Nanobody substitutions at the surface of a DUF1330 protein

The surface this nanobody covers spans helices, strands and loops of a DUF1330 domain-containing protein from Actinomycetota, and it mixes charged side chains with hydrophobic ones. All structures and binding outcomes here are computed, not measured.

Target sequence: MQHIEANDAAIDAMRALDPTESIIMLNLLKFRDIALEGFGVDGMTGGQAFRRYGELNDAEDVKFGGDPIWMGLAKNTVIGDEDWDLAILVRYPTRQHFIDKLDNAKYREISKVRHAALLDSRLVELSQLIPAP

Starting nanobody: EVQLVESGGGLVQPGGSLRLSCAASGFDFDKYLMSWVRQAPGKGLEWIGEINVVGKTRYNPSLKSLVTISRDNSKNTLYLQMNSLRAEDTATYYCTAETEITIRGSYSMEYWGQGTTVTVSS

Backbone model:
């Protein structure tokens, strides 16, 4: 089962939480072999298209406070049968910063490139218990 | 200076197999995503596949059953194994290197070899 787009019910649940809490968003990402056509990345691999999304997203993250504090290439799945390519932890100063990003019209256009790049993903809100390395 | 030098091309019979090599120098080979691309006479570029810094491979779905990509970081060498070759596999084969996806602030570098020609003919 592919999970690429945000869950509306989960986003609504986030809107009901303390908007000032600092959060970390866990991203697990699986690239397509070839990016979907029609999203401005025709002819790219999924990884290349995701890099393009990252370039576009970096310009917006300055406004929304997103800070990628850790990134790693997935090598082996030791437990479970899922197969990932990339893991990223992104810190936001507050939950509201992340929500504002998702609600932003320019980001919604940019996120179409993310859709074209990814075969599957997980995006999980975390509260930090121990500082990231 | 960065160099990517393909070798192993030549004339091969239909149904045969061939292994191409790409010798890399002038950069930190084990930090780069490596790819193979080919161009048949009079045609555009066709992506064959890639192998990332942790050894994970991805292939053009149309070629997946015919090719295998591997890398030997101790020899700074990328390989392409091709099997069951057909006349339509006649092409110039290129290796490429590009920087891996990194944290914000990194920039992309892409390098290309000069190519090696494979001819599949009786």
């Amino acid at each position: 089962m592919q999970h690429i787009e945000a869950n509306d019910a989960a986003i609504d649940a986030m809107r009901a939480l303390d908007p000032t809490e600092s959060i970390i968003m866990l991203n697990l990402l699986k690239f397509r072999d070839i990016a979907l056509e029609g999203f401005g990345v025709d002819g790219m691999t999924g990884g290349q298209a995701f890099r393009r999304y990252g370039e576009l997203n970096d310009a917006e993250d300055v406004k929304f406070g997103g800070d990628p504090i850790w990134m790693g290439l997935a090598k082996n799945t030791v437990i479970g049968d899922e197969d990932w390519d990339l893991a990223i932890l992104v810190r936001y100063p507050t939950r509201q910063h992340f929500i504002d990003k998702l609600d932003n019209a320019k980001y919604r256009e940019i996120s179409k490139v993310r859709h074209a790049a990814l075969l599957d993903s997980r995006l999980v809100e975390l509260s930090q218990l121990i500082p990231a390395p | 200076e960065v160099q990517l030098v393909e070798s192993g091309g030549g004339l091969v019979q239909p149904g045969g197999s061939l292994r191409l090599s790409c010798a890399a120098s002038g950069f930190d080979f084990d930090k780069y995503l490596m790819s193979w691309v080919r161009q048949a006479p009079g045609k555009g570029l066709e992506w064959i596949g890639e192998i990332n810094v942790v050894g994970k491979t991805r292939y053009n779905p149309s070629l997946k059953s015919l090719v295998t990509i591997s890398r030997d970081n101790s020899k700074n060498t990328l390989y392409l194994q091709m099997n069951s070759l057909r006349a339509e596999d006649t092409a110039t084969y290129y290796c490429t290197a590009e920087t891996e996806i990194t944290i914000r602030g990194s920039y992309s570098m892409e390098y290309w070899g000069q190519g090696t020609t494979v001819t599949v003919s009786s």

Numbering is sequential along each chain and follows no antibody scheme. Each design alters the nanobody and is compared with the parent sequence, meaning the best design so far.

The first design, p.Lys56Ser, replaces a CDR2 lysine that forms salt bridges with target Asp83 and Asp85 and hydrogen-bonds to the Trp84 backbone, close to the like-charged Lys30. Would adopting it improve predicted binding? No, it is a large setback. No reliable pose emerges, probably because serine is too short and lacks the charge to engage the aspartates.

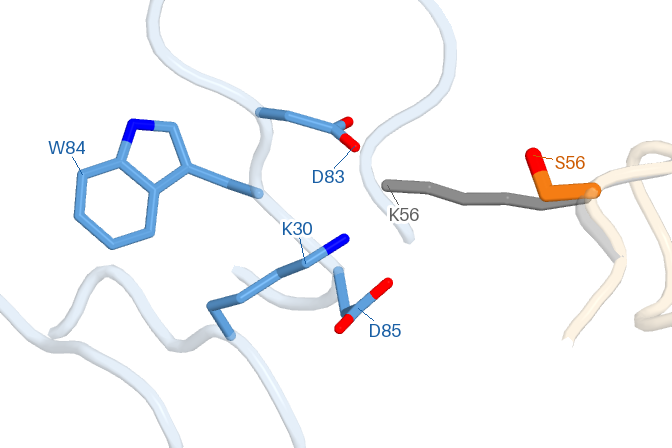
The p.Lys56Ser design is overlaid on the parent pose, with the old side chain gray, the new one orange, and target Lys30, Asp83, Trp84 and Asp85 blue. Each close-up shows one of several predicted models, with close polar atoms joined by dashes; only those that persist from model to model count as bonds in the text.

Binder Arg58 in CDR2 pairs with target Asp33 and Asp85 and bonds to the Phe31 backbone. In CDR3, Glu98 hydrogen-bonds to target Gln48, and Ile101 rests on target Phe31 and Arg51. What is the predicted outcome of p.Arg58Tyr + p.Glu98Thr + p.Ile101Asp? A large reduction in binding, with no dependable placement. Burying aspartate against an aromatic ring may be costly, although the substitutions cannot be judged separately.

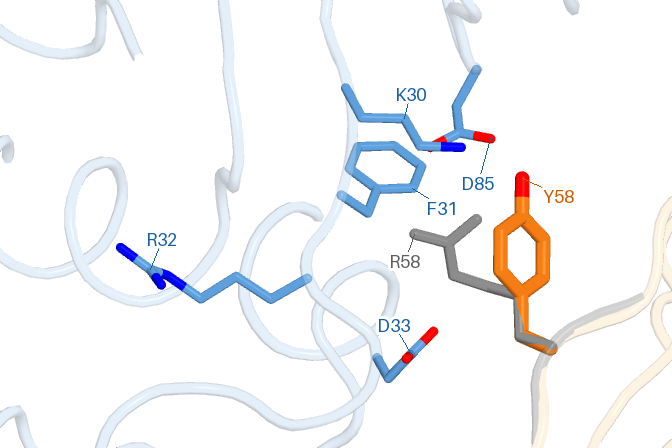
Here p.Arg58Tyr is overlaid on the parent pose near target Phe31, Asp33 and Asp85.

With p.Lys56Ile, a hydrophobic side chain replaces the lysine facing target Asp83, Trp84 and Asp85. Is modelled binding worse or better? Far worse, and the pose is uncertain. Since serine and isoleucine both fail here, lysine's charge and reach appear to matter.

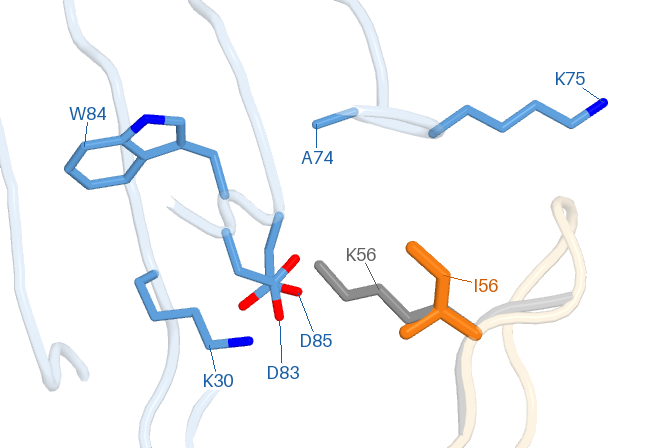
The parent pose holds an overlay of p.Lys56Ile near target Lys75, Asp83, Trp84 and Asp85.

In CDR3, Thr99 makes a backbone hydrogen bond with target Arg51, and Gly105 grazes target Asp58. Binder Arg104 pairs with target Asp58 and Asp61, leans on Pro68 and bonds to the Gly66 backbone. Is p.Thr99Asn + p.Arg104Ile + p.Gly105Pro predicted to be better, worse or a tie? Much worse. The complex cannot be modelled with confidence; lost charge pairing or a loop constrained by proline could be responsible.

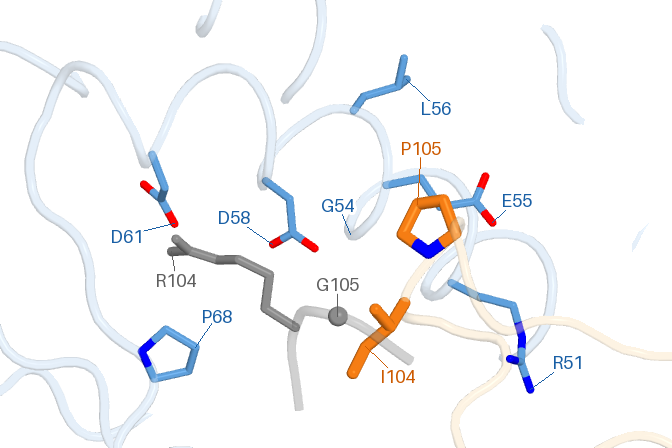
Both p.Arg104Ile and p.Gly105Pro are overlaid on the parent pose near target Arg51, Asp58, Asp61 and Pro68.

Binder Arg58 and Arg104 pair with target aspartates, while binder Ile103 and, faintly, Thr102 touch target Met71. Is p.Arg58Lys + p.Thr102Val + p.Ile103Phe + p.Arg104Phe expected to weaken or strengthen binding? It weakens it greatly, leaving no trustworthy pose. Adjacent phenylalanines may fit this part of CDR3 poorly, but no single cause is isolated.

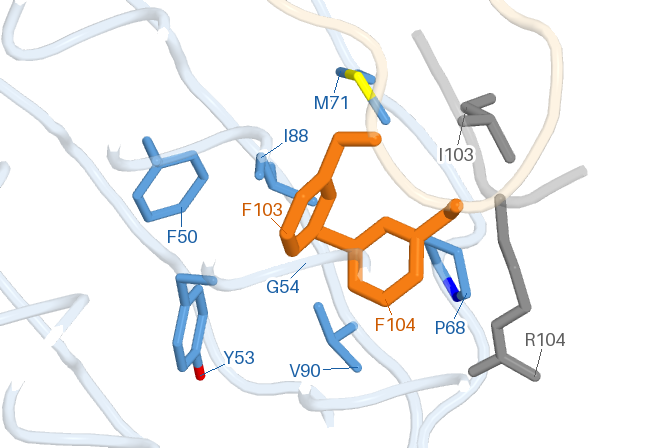
The substitutions p.Ile103Phe and p.Arg104Phe appear with target Phe50, Tyr53, Pro68 and Met71.

The substitution p.Ile103Leu reshapes the side chain lying against target Met71. Would it improve on the parent sequence in the predictions? No, it is a sideways move and is not kept. Leucine also reaches target Trp70, but binder Arg104 and Ser108 stop packing against target Asp58 and Arg51, respectively, which may cancel the gain.

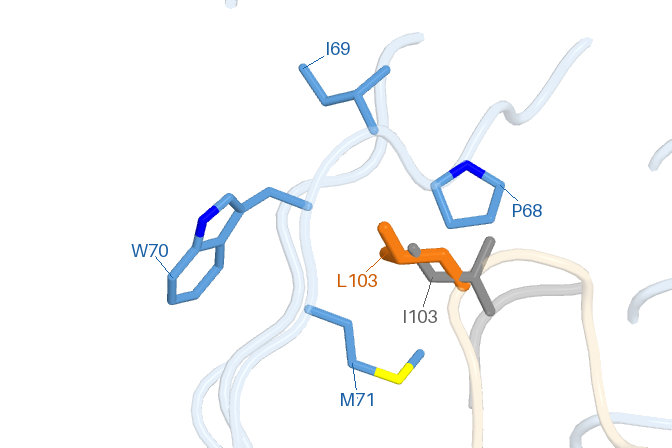
The substitution p.Ile103Leu is shown beside target Pro68, Ile69, Trp70 and Met71.

Around Arg58 and its salt bridges, binder Val53 skims target Leu73 and binder Tyr59 skims target Asp33. Glu100 in CDR3 also lies against that leucine. What outcome is computed for p.Val53Leu + p.Arg58Ser + p.Tyr59Thr + p.Glu100Phe? Reduced binding. The new Leu53 and Phe100 contact target Leu73, but Ser58 offers only a hydrogen bond to target Asp33. Binder Glu98 switches from target Gln48 to Arg51, and binder Thr99 loses its backbone bond. The polar losses plausibly outweigh the added packing.

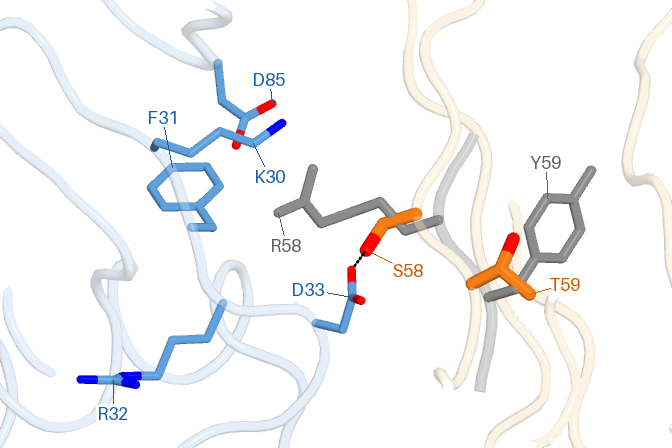
Target Phe31, Asp33 and Asp85 are drawn around p.Arg58Ser and p.Tyr59Thr.

Binder Val54 sits against target Leu73 and Lys75, while binder Lys56 and Arg58 hold the acidic patch and Glu100 touches the same leucine. Is predicted binding worse or better with p.Val54Ile + p.Lys56His + p.Arg58Phe + p.Glu100Met? Worse. The nanobody docks differently: its Ile54 meets target Ile34, its His56 and Phe58 lie by target Gly43, and its Met100 meets target Phe31, Leu73 and Asp85. Removing the positive charges probably releases CDR2 from the aspartates.

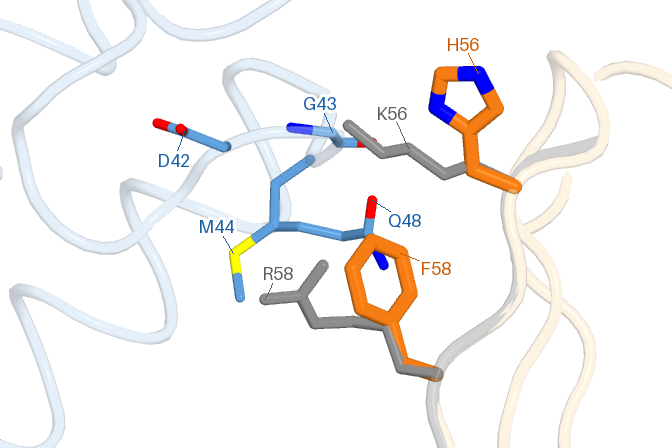
The parent binder is overlaid on the new pose, showing p.Lys56His and p.Arg58Phe near target Asp42, Gly43, Met44 and Gln48.

On its own, p.Glu98Gly removes the side chain that hydrogen-bonds to target Gln48. Is the prediction better, worse or a tie? Worse. Glycine makes no lasting contact, binder Thr99 loses its bond to target Arg51, and binder Arg104 leaves target Asp58. This suggests a loosening across CDR3.

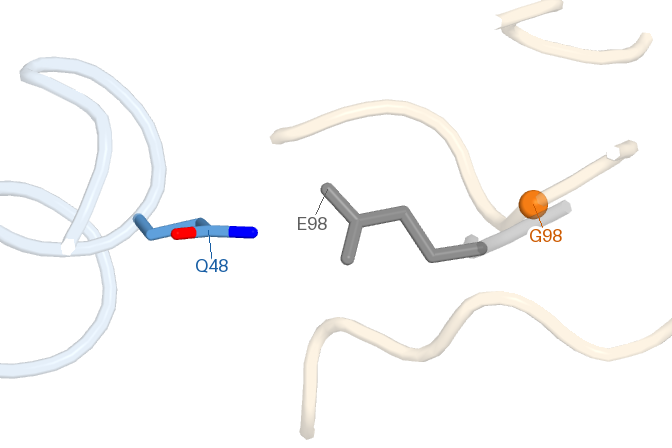
The substitution p.Glu98Gly is shown with target Gln48.

Ser108 in CDR3 rests against Arg51 on a target helix. Does p.Ser108Tyr weaken or strengthen modelled binding? It strengthens it, and this design becomes the parent sequence. Tyrosine has the same partner, so the contacts alone do not explain the gain, though a ring may offer arginine a broader face.

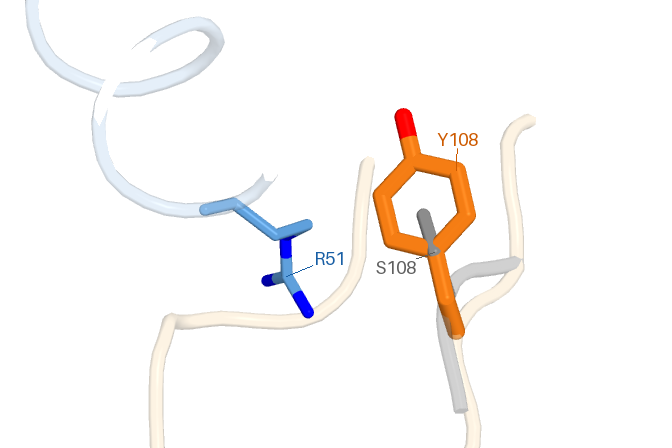
The substitution p.Ser108Tyr is shown with target Arg51.

Binder Val53, Val54 and Glu100 gather around target Leu73, the first only lightly. Val54 also meets target Lys75, and Glu100 now makes a backbone hydrogen bond with target Arg51. Would p.Val53Ile + p.Val54Asp + p.Glu100Leu improve predicted binding? No, it is a severe setback with no credible pose. Aspartate against the hydrophobic leucine is one suspect, but it is not tested alone.

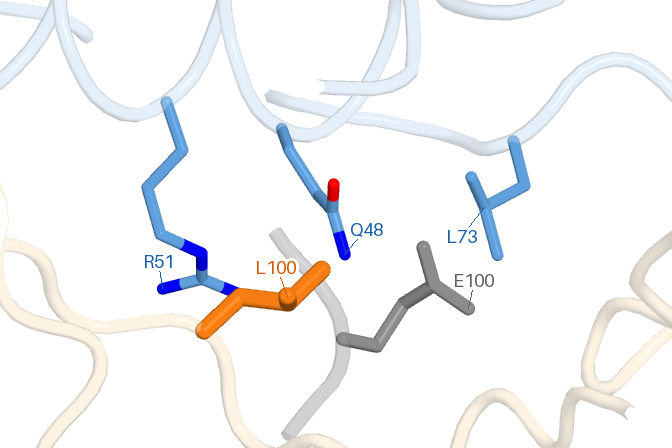
An overlay on the parent pose shows p.Glu100Leu with target Gln48, Arg51 and Leu73.

Binder Ile101 now touches target Phe31, Arg51 and Met71, and binder Ile103 touches target Pro68, Trp70 and Met71. Tyr107, also in CDR3, has no stable partner. What is the expected outcome of p.Ile101Phe + p.Ile103Leu + p.Tyr107Ala? An improvement, and all three are carried forward. Phe101 nestles among target Phe31, Gly47, Phe50, Arg51 and Leu86, while Leu103 adds target Ile69. Binder Arg58 regains its bond to the target Phe31 backbone, though binder Arg104 loses its salt bridge to target Asp58 and its packing against Pro68. Fuller occupation of a hydrophobic pocket is a likely reason, but the credit belongs to the set.

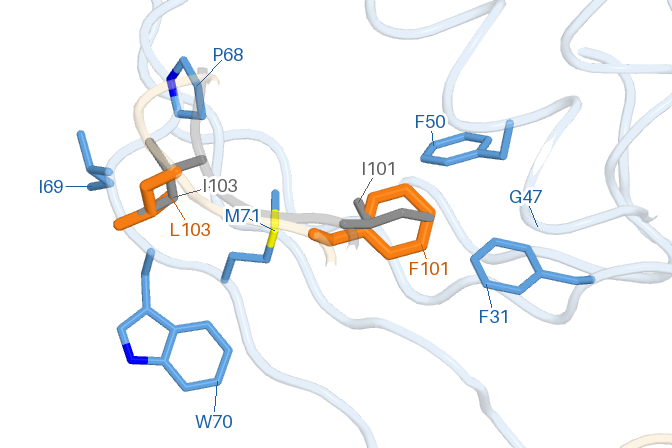
Target Phe31, Gly47, Phe50 and Pro68 through Met71 are drawn with p.Ile101Phe and p.Ile103Leu.

Tyr32 in CDR1 makes no consistent contact. Binder Val53 brushes target Leu73, binder Glu100 presses against it, and binder Arg58 engages target Phe31, Asp33 and Asp85. Is computed binding worse or better with p.Tyr32Phe + p.Val53Ile + p.Arg58Lys + p.Glu100Ser? Better, giving a new parent sequence. Ile53 packs against target Leu73, Ser100 makes a backbone hydrogen bond with target Arg51, and Phe32 remains without a partner. Lys58 gives up target Asp33 but keeps Asp85 and the Phe31 backbone. Closer packing with the positive charge preserved may explain the joint gain.

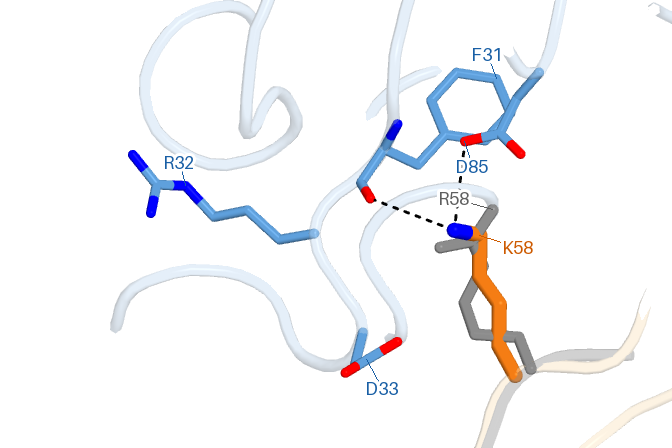
The substitution p.Arg58Lys appears beside target Phe31, Arg32, Asp33 and Asp85.

Tyr59 in CDR2 only just reaches target Asp33. Is p.Tyr59Thr predicted to be better, worse or a tie? A tie, so tyrosine stays. Threonine makes the same glancing contact, suggesting that this side chain contributes little.

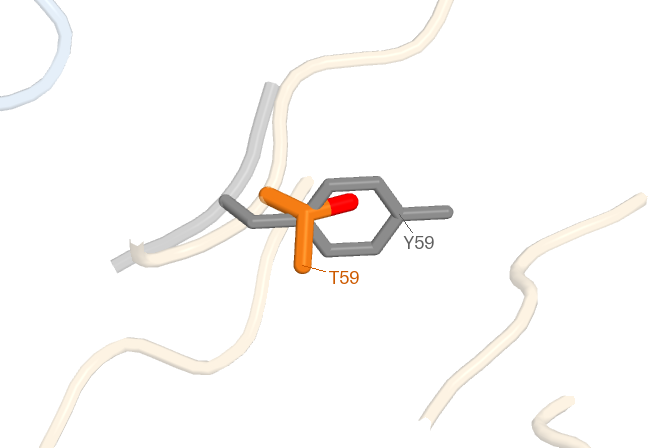
The substitution p.Tyr59Thr is shown with no target residue close enough to draw.

Glu50 in CDR2 lightly touches target Thr45. Does p.Glu50Tyr weaken or strengthen predicted binding? It weakens it. Tyrosine packs against that threonine, but binder Lys58 loses its bond to the target Phe31 backbone, perhaps displaced by the bulky ring.

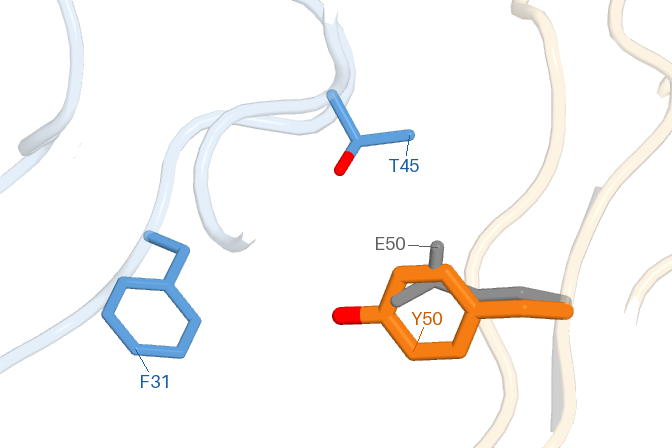
The substitution p.Glu50Tyr appears with target Phe31 and Thr45.

The best design overall carries p.Tyr32Phe + p.Val53Ile + p.Arg58Lys + p.Glu100Ser + p.Ile101Phe + p.Ile103Leu + p.Tyr107Ala + p.Ser108Tyr. Its interface is confidently modelled, and it is predicted to bind far better than the start.

Its sequence: EVQLVESGGGLVQPGGSLRLSCAASGFDFDKFLMSWVRQAPGKGLEWIGEINIVGKTKYNPSLKSLVTISRDNSKNTLYLQMNSLRAEDTATYYCTAETSFTLRGSAYMEYWGQGTTVTVSS

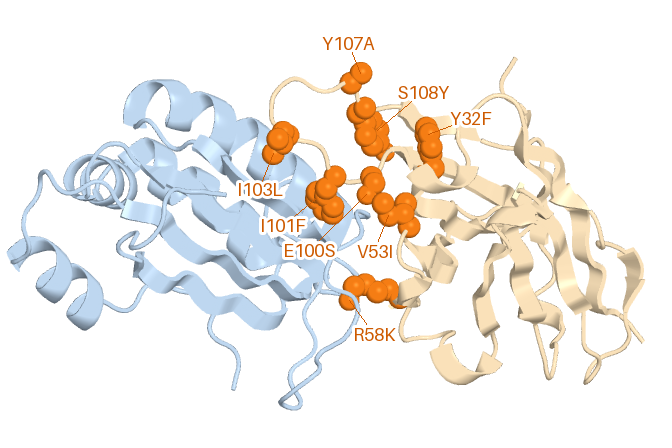
The whole complex shows the target in pale blue and the binder in pale orange, with side chains that differ from the start as orange spheres.

The predictions favor long, positive side chains in CDR2: lysine at 56 for target Asp83 and Asp85, and lysine or arginine at 58 for target Asp85 and the Phe31 backbone. Nearby, aliphatic binder residues at 53 and 54 cover target Leu73, while framework Trp47 lies against target Asp33, Ile34 and Thr45.

In CDR3, they favor Glu98 for target Gln48, with backbone hydrogen bonds at 99 and 100 and tyrosine at 108 for target Arg51. Binder Phe101 suits the pocket around target Phe31 and Phe50, and binder Leu103 suits target Pro68 and Met71, although their benefit appears only in combination.

The predictions disfavor serine or isoleucine at binder position 56, glycine at 98 and tyrosine at 50. Less certainly, because these come in groups, they disfavor a neutral residue at 58, aspartate at 54 or 101, and hydrophobic replacements for Arg104, even though that arginine is not among the best design's main contacts.